# Nanobody designs against a sigma-70 region 4 protein

The target is an RNA polymerase sigma-70 region 4 domain-containing protein from Chloroflexota.

Target sequence: MSAEAIIHQCECEVCKAGLEAEIVKSHQRINLFLSRLNEPQRRWYAATLSEEGDSPSDCQLALITGLDEKTIRRGKAEMQDQLSFLPADRQRREGGGRLRAEKKTRS

Starting nanobody, numbered sequentially rather than by an antibody scheme: QVQLVETGGGLVQPGGSLRLSCAASGFTLNVVEIGWARQVPGKGLEWVSYIFLGYPIYYQDSVKGRFTISRDNAKSTVYLQMNSLKPEDTAVYYCATQIFDFDTGELTESWGQGTQVTVSS

The two are predicted to dock like this:
């Protein structure tokens, strides 16, 4: 069965109440984008959302994105690990961290 | 409408260095992923390194410590600095990208034409 990707509807209090049109629009754009990503890309993208000054909590990100908190924490850990691969000393990483599936069939 | 132009390939001795450049035109925003794949003679296409949303997220084990991917946000250009080159690195190197368009909701993949890197004594 060919079905379109399901776009998560944000469950945060602002979006449920319909308050603050710009926030609602922002969260809708986040979920549209997530709907086009594969599983590791989704958790990595969610992790980038926590790098801004007024970062949402893991719980808040879960409401916004539909990802569970464990997935969000995994994405954050993976992003931190990847960034440590590129420190000033150019330390090599031990295993892990590459995209799954060697990508030879990507797209 | 998206165009990728690779430059910087050529012939180099083992142990030498090259810097590949990939200039993206027709867009500068909404780049989800951009990086380098290579077609090694007698083998399939393999990913070398890529950046996801500005983060260098992947290096193939055989190039770790020798290759560095970087991005110049001001010029919409991605680089692959290749040091300590080996004959095994000989390949056609392709720039590839994924672009998300918020207006259409589509994720689109684009590839450059490739640039030859030859490492030979």
């Amino acid at each position: 069965m060919s079905a379109e990707a399901i776009i998560h509807q944000c469950e945060c209090e602002v979006c449920k109440a319909g308050l603050e049109a710009e926030i609602v629009k922002s969260h809708q754009r986040i979920n549209l984008f997530l709907s086009r990503l594969n599983e590791p890309q989704r958790r990595w993208y969610a992790a980038t959302l926590s790098e801004e000054g007024d970062s949402p909590s893991d719980c808040q990100l879960a409401l916004i994105t539909g990802l569970d908190e464990k997935t969000i924490r995994r994405g954050k850990a993976e992003m931190q690990d990847q960034l440590s691969f590129l420190p000033a000393d150019r330390q090599r990483r031990e295993g892990g961290g590459r995209l799954r599936a060697e990508k030879k069939t990507r797209s | 409408q998206v165009q990728l132009v690779e430059t910087g390939g050529g012939l180099v001795q083992p142990g030498g260095s090259l810097r590949l450049s990939c200039a993206a035109s027709g867009f500068t925003l909404n780049v989800v992923e951009i990086g380098w794949a290579r077609q090694v003679p007698g083998k399939g296409l393999e990913w070398v390194s890529y950046i996801f949303l500005g983060y260098p997220i992947y290096y193939q084990d055989s190039v770790k410590g020798r290759f560095t991917i970087s991005r110049d946000n001001a010029k919409s250009t991605v680089y692959l600095q290749m040091n300590s080159l080996k004959p095994e690195d000989t390949a056609v190197y392709y720039c590839a990208t994924q672009i998300f368009d918020f207006d259409t909701g589509e994720l689109t993949e684009s590839w450059g034409q490739g640039t030859q890197v030859t490492v030979s004594s």

Every structure and binding verdict here is a computed prediction, not a measurement.

## Design 1: Y59Q + T108S

Problem: What verdict would you give Y59Q + T108S for predicted binding, against the starting nanobody?

Solution: Neutral; predicted binding is about flat. In CDR2, Q59 gives up the tyrosine's contact with target L86, suggesting that contact is dispensable. CDR3 position 108 has no stable partner before or after. The starting nanobody remains the current lead.

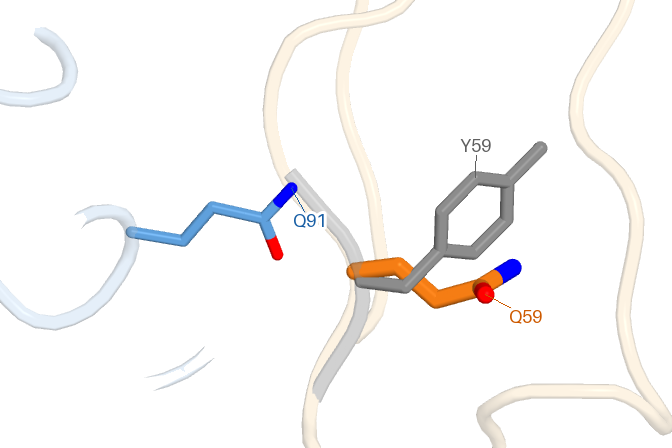
Y59Q near target Q91, with the old side chain gray, the new one orange and target residues blue. The close-ups each come from a single predicted structure, whose polar contacts are dashed; the discussion ignores those that don't recur across predictions.

## Design 2: V32F + F102M

Problem: Does V32F + F102M leave predicted binding better or worse than the current lead's?

Solution: Far worse. In the lead, V32 of CDR1 and F102 of CDR3 both rest against target F33, and F102 also meets target R29. Flexible methionine may replace a flat ring poorly, but the variant cannot be placed reliably, so the cause is uncertain.

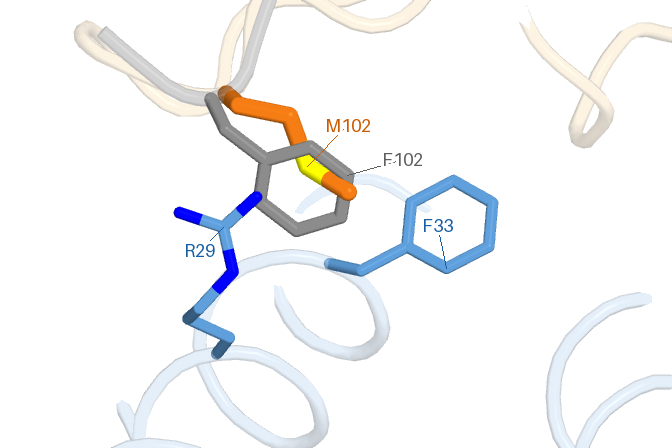
F102M with target R29 and F33.

## Design 3: V32A + G105P

Problem: True or false: V32A + G105P is predicted to bind less tightly than the current lead.

Solution: True. The small A32 loses valine's contact with target F33. In CDR3, P105 keeps the backbone hydrogen bond to target R36 and adds contact with target L32. The binder also shifts, and its Y55 and I57 leave target T48 and Q82. These losses apparently outweigh the gains.

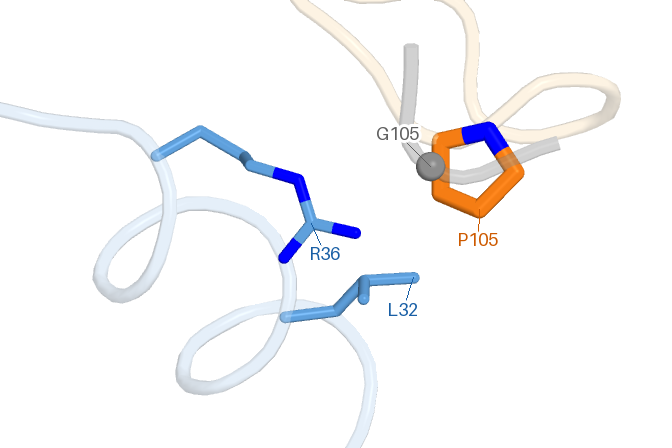
G105P with target L32 and R36.

## Design 4: V32F + L53V

Problem: Is V32F + L53V expected to make the nanobody a weaker binder?

Solution: Yes, weaker. F32 still meets target F33, but shortening CDR2's L53 to valine trades packing against target F33 and Y45 for glancing contact with Y45 and T48. Binder Q98 also loses its hydrogen bond to target Q41. Leucine's reach may matter between these aromatic rings.

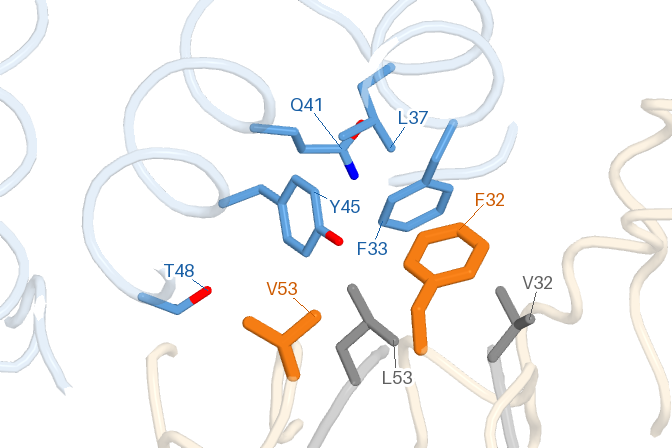
V32F + L53V with target F33, Y45 and T48.

## Design 5: F100H + L107W

Problem: True or false: F100H + L107W would boost predicted affinity.

Solution: False; predicted affinity falls sharply. In the lead's CDR3, F100 nestles against target L32, F33 and R36, while L107 lies along R36. Histidine is more polar and tryptophan much bulkier, so either could upset this patch. No dependable pose emerges to tell which.

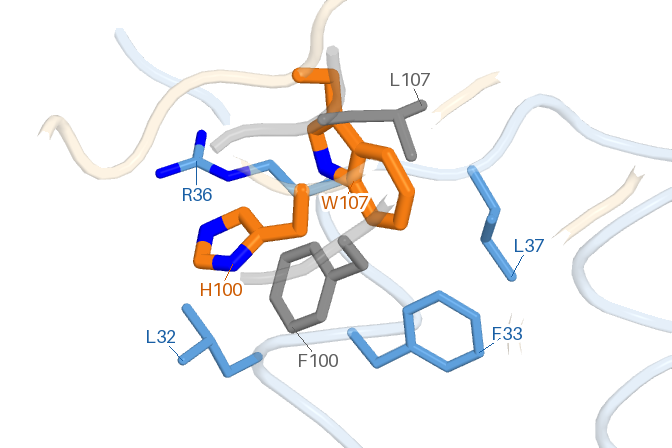
F100H + L107W with target L32, F33 and R36.

## Design 6: Y58E + Y59F

Problem: Predicted weaker or stronger: the binder with Y58E + Y59F?

Solution: Weaker, with an uncertain placement. The lead's Y58 only grazes target Q82, and Y59 contacts target L86. Phenylalanine preserves the ring at 59, so the new charge at 58 is the likelier suspect, though the sparse contacts explain little.

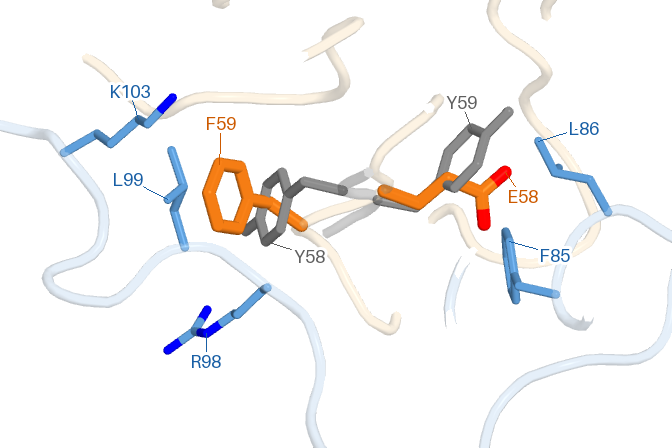
Y58E + Y59F with target F85, L86 and R98.

## Design 7: Y58F + L107G

Problem: What verdict would you give Y58F + L107G for predicted binding?

Solution: Strongly unfavourable; predicted binding drops, and no trustworthy complex forms. Y58F removes just a hydroxyl, whereas L107G deletes the side chain lying against target R36. Lost packing and a looser CDR3 are plausible causes.

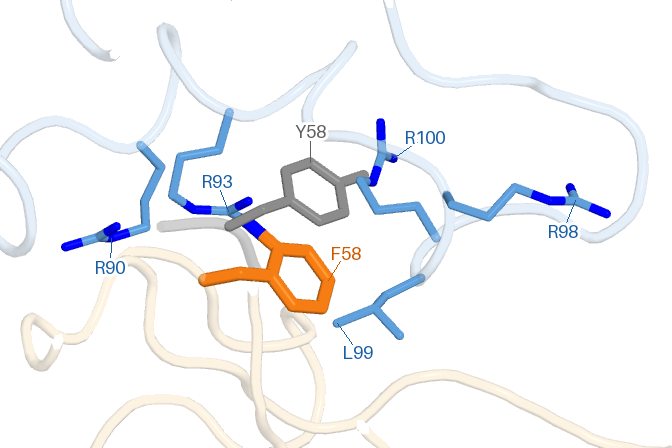
Y58F with target R90, R93 and R98.

## Design 8: G105F + L107F

Problem: Is modelled binding better or worse with G105F + L107F than with the current lead?

Solution: Much worse. The lead holds target R36 through G105's backbone and L107's side chain. Two added rings may crowd that helical residue, though the model finds no convincing arrangement to confirm it.

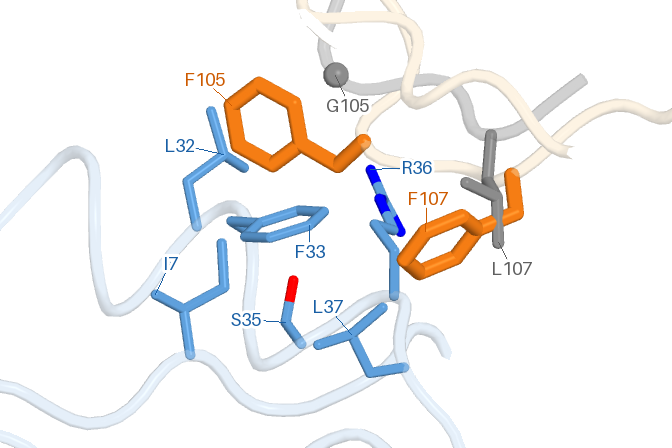
G105F + L107F with target L32, S35 and R36.

## Design 9: I57F + Y58D

Problem: True or false: I57F + Y58D is modelled as binding less tightly than the current lead.

Solution: True, far less tightly. The lead's I57 fits against target W44, M79 and Q82. The variant puts a larger ring there and a charge next door, either of which might disturb this mostly nonpolar patch. Its position on the target is unresolved.

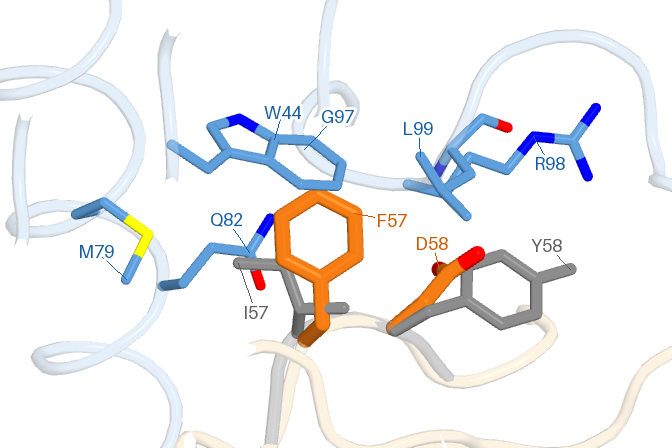
I57F + Y58D with target W44, M79 and Q82.

## Design 10: Y50H + F102Y

Problem: Does Y50H + F102Y weaken predicted binding?

Solution: Yes, greatly, leaving no reliable pose. In the lead, CDR2's Y50 touches target K103, and F102 touches target R29 and F33. Histidine shrinks the first ring, and tyrosine adds a hydroxyl that may be hard to bury at the second. Their effects cannot be separated.

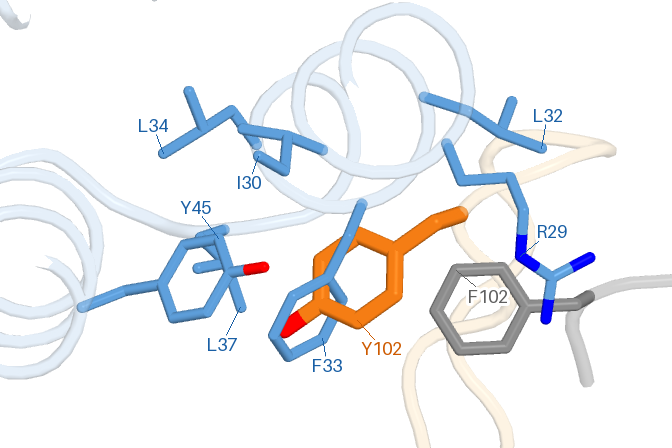
F102Y with target R29, L32 and F33.

## Design 11: I57L + F102P

Problem: True or false: I57L + F102P would raise computed affinity.

Solution: False; computed affinity goes down. L57 retains isoleucine's contacts with target W44, M79 and Q82. P102, however, merely brushes target L32, abandoning R29 and F33, and binder Q98 loses its bond to target Q41. The missing phenylalanine is the more probable cost.

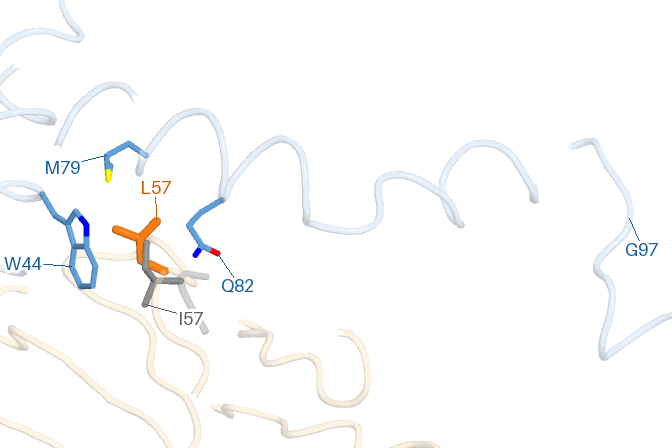
I57L with target W44, M79 and Q82.

## Design 12: N30R + P56I

Problem: Weaker or stronger in the prediction: N30R + P56I?

Solution: Much weaker. In the lead, CDR1's N30 has no lasting target contact, and CDR2's P56 skims target Q82 and L86. One change adds positive charge and the other frees the backbone. With the variant's placement in doubt, the contacts offer no explanation.

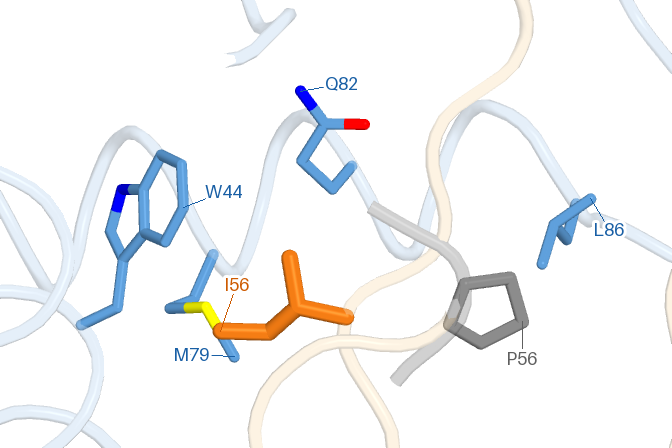
P56I with target W44, M79, Q82 and L86.

## Design 13: E33L + Y59Q

Problem: What is your verdict on E33L + Y59Q for predicted binding?

Solution: Favourable; predicted binding goes up. In CDR1, L33 gives up a salt bridge to target K103 and lightly touches target Q41, while Q59 leaves target L86. The binder resettles: its Y50 now hydrogen-bonds to target Q41, as its Q98 did before, and lies against target W44, while its F52 gains target L37.

Removing the charge may let the binder sit more snugly on the helices. Y59Q made no evident difference in Design 1, which points toward E33L without isolating it. This design becomes the current lead.

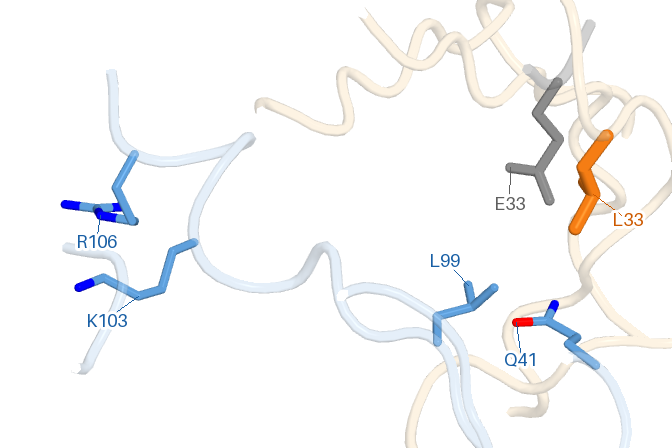
E33L with target Q41 and K103.

## Design 14: P56Q + E109L

Problem: Does P56Q + E109L give better or worse predicted binding than the current lead?

Solution: Far worse. Q56 reaches target W44, M79 and S84, where proline only skimmed Q82 and L86. CDR3's L109 grazes target L99, where glutamate had no stable partner. Yet binder F52 loses target Y45, and binder I57 loses target M79. A polar amide may be a poor occupant of the W44 and M79 patch.

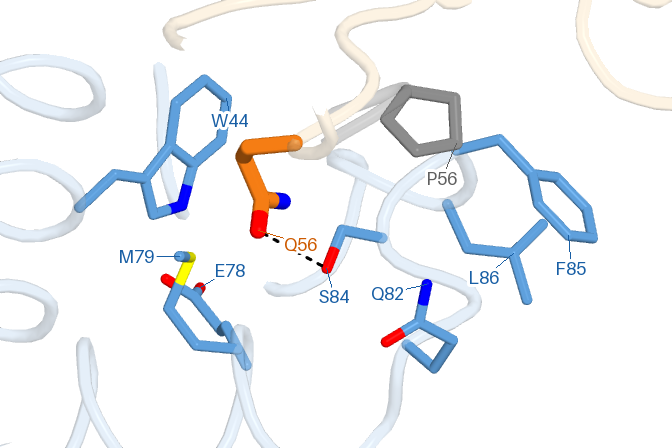
P56Q with target W44, M79 and S84.

## Design 15: Y55N + Y58K

Problem: True or false: Y55N + Y58K is expected to bind less tightly than the current lead.

Solution: True, by a wide margin. In the lead's CDR2, Y55 hydrogen-bonds to target E51 and contacts M79, while Y58 now leans on target W44. Short asparagine and charged lysine probably cannot stand in for these rings, although no credible pose shows what they do.

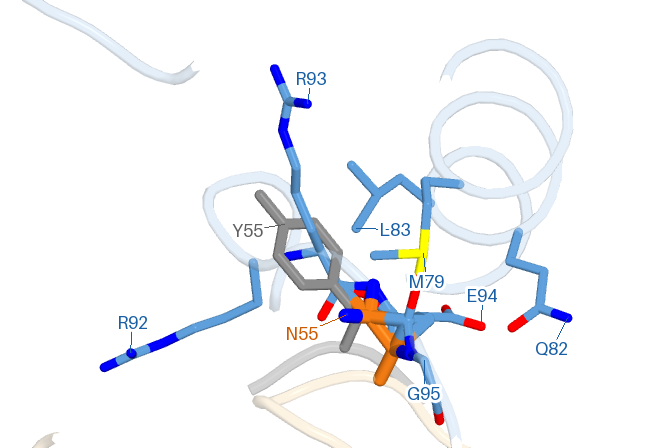
Y55N with target M79, Q82 and L83.

## Design 16: Y58D + Q59Y

Problem: Would Y58D + Q59Y make this a weaker binder in the model?

Solution: Yes, far weaker. D58 loses the ring's contact with target W44, and the restored Y59, like glutamine, finds no stable partner. The binder moves, breaking its Y50 bond to target Q41 and its L107 contact with target R36. Losing the aromatic at 58 seems the likelier cause.

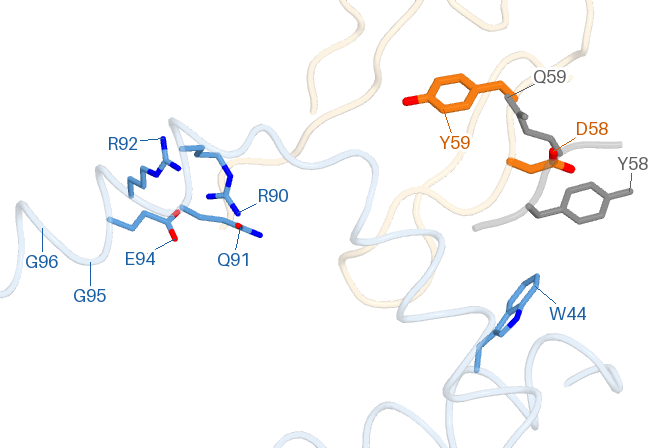
Y58D + Q59Y with target W44, Q91 and R92.

## Design 17: P56I + I57L

Problem: True or false: P56I + I57L would improve predicted affinity.

Solution: True; predicted affinity goes up. Where proline made only slight contact, I56 settles against target W44, M79 and F85, largely taking over I57's old site. L57 moves onto the target loop of S84, F85 and L86, forming a backbone-to-backbone hydrogen bond with S84. Binder F52 loses target Y45.

Nonpolar isoleucine plausibly suits this patch better than the glutamine of Design 14. Both changes appeared earlier in losing designs, so their value seems to depend on context. This design becomes the current lead.

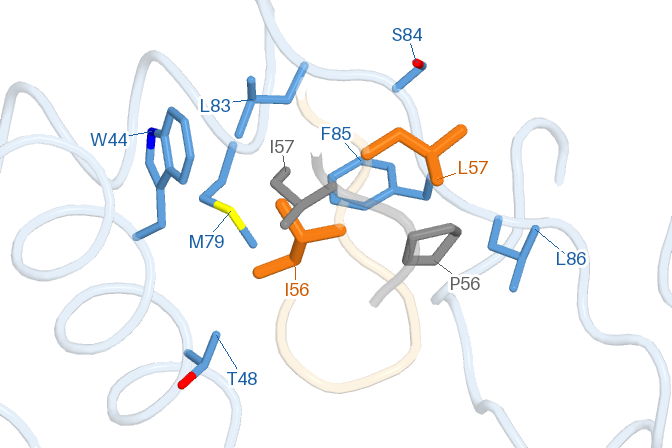
P56I + I57L with target W44, M79, S84, F85 and L86.

## Design 18: I56P + L57F

Problem: Predicted weaker or stronger: the binder with I56P + L57F?

Solution: Weaker. P56 only brushes target Q82, and F57 falls back onto target W44, M79 and Q82, giving up the loop contacts and the S84 hydrogen bond. Binder F52 and Y55 regain target Y45 and T48, which apparently does not compensate. The current lead stands.

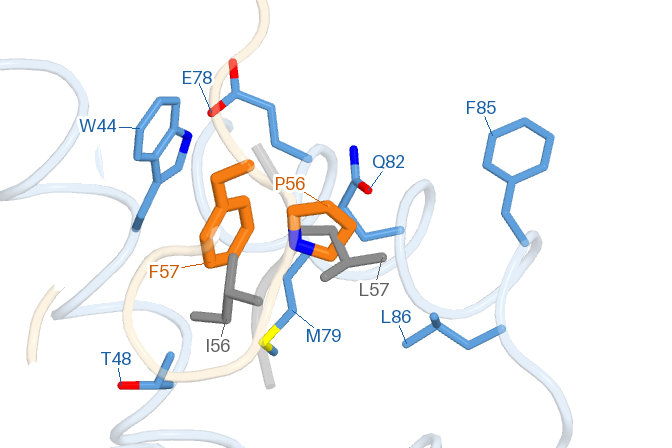
I56P + L57F with target W44, M79 and Q82.

## What this target wants from a binder

The best design is Design 17, carrying E33L + P56I + I57L + Y59Q. It is predicted to bind far better than the starting nanobody, with a moderately confident interface.

Final sequence: QVQLVETGGGLVQPGGSLRLSCAASGFTLNVVLIGWARQVPGKGLEWVSYIFLGYILYQQDSVKGRFTISRDNAKSTVYLQMNSLKPEDTAVYYCATQIFDFDTGELTESWGQGTQVTVSS

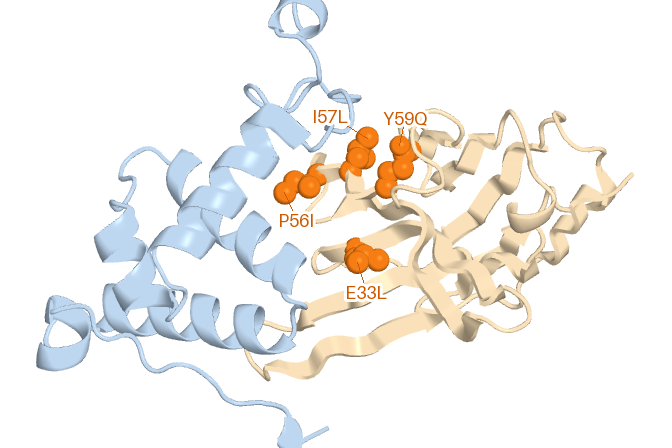
The final complex, with the target pale blue, the binder pale orange and side chains that differ from the start as orange spheres.

The predictions favor largely nonpolar coverage of two patches. At the target helix bearing R29, L32, F33 and R36, they favor phenylalanines at binder 100 and 102, leucine at 107 and glycine at 105, whose backbone bonds to R36. Binder V32 and L53 add aliphatic contact with target F33, and binder D103 forms a salt bridge with target R29.

Around target W44 and M79, they favor aromatics at binder 50, 52 and 58, with isoleucine at 56. Leucine at 57 extends the interface onto the target's S84 to L86 loop. The tyrosine hydroxyls of binder Y50 and Y55 suit hydrogen bonding to target Q41 and E51. Neither the original salt bridge from binder 33 nor a ring at binder 59 appears necessary.

The predictions disfavor charge at binder 58, glutamine or proline at 56, shorter side chains at 32, 53 or 55, replacing either CDR3 phenylalanine, and adding bulk at 105 or resizing 107. Because every design pairs two changes, these single-position preferences remain inferences.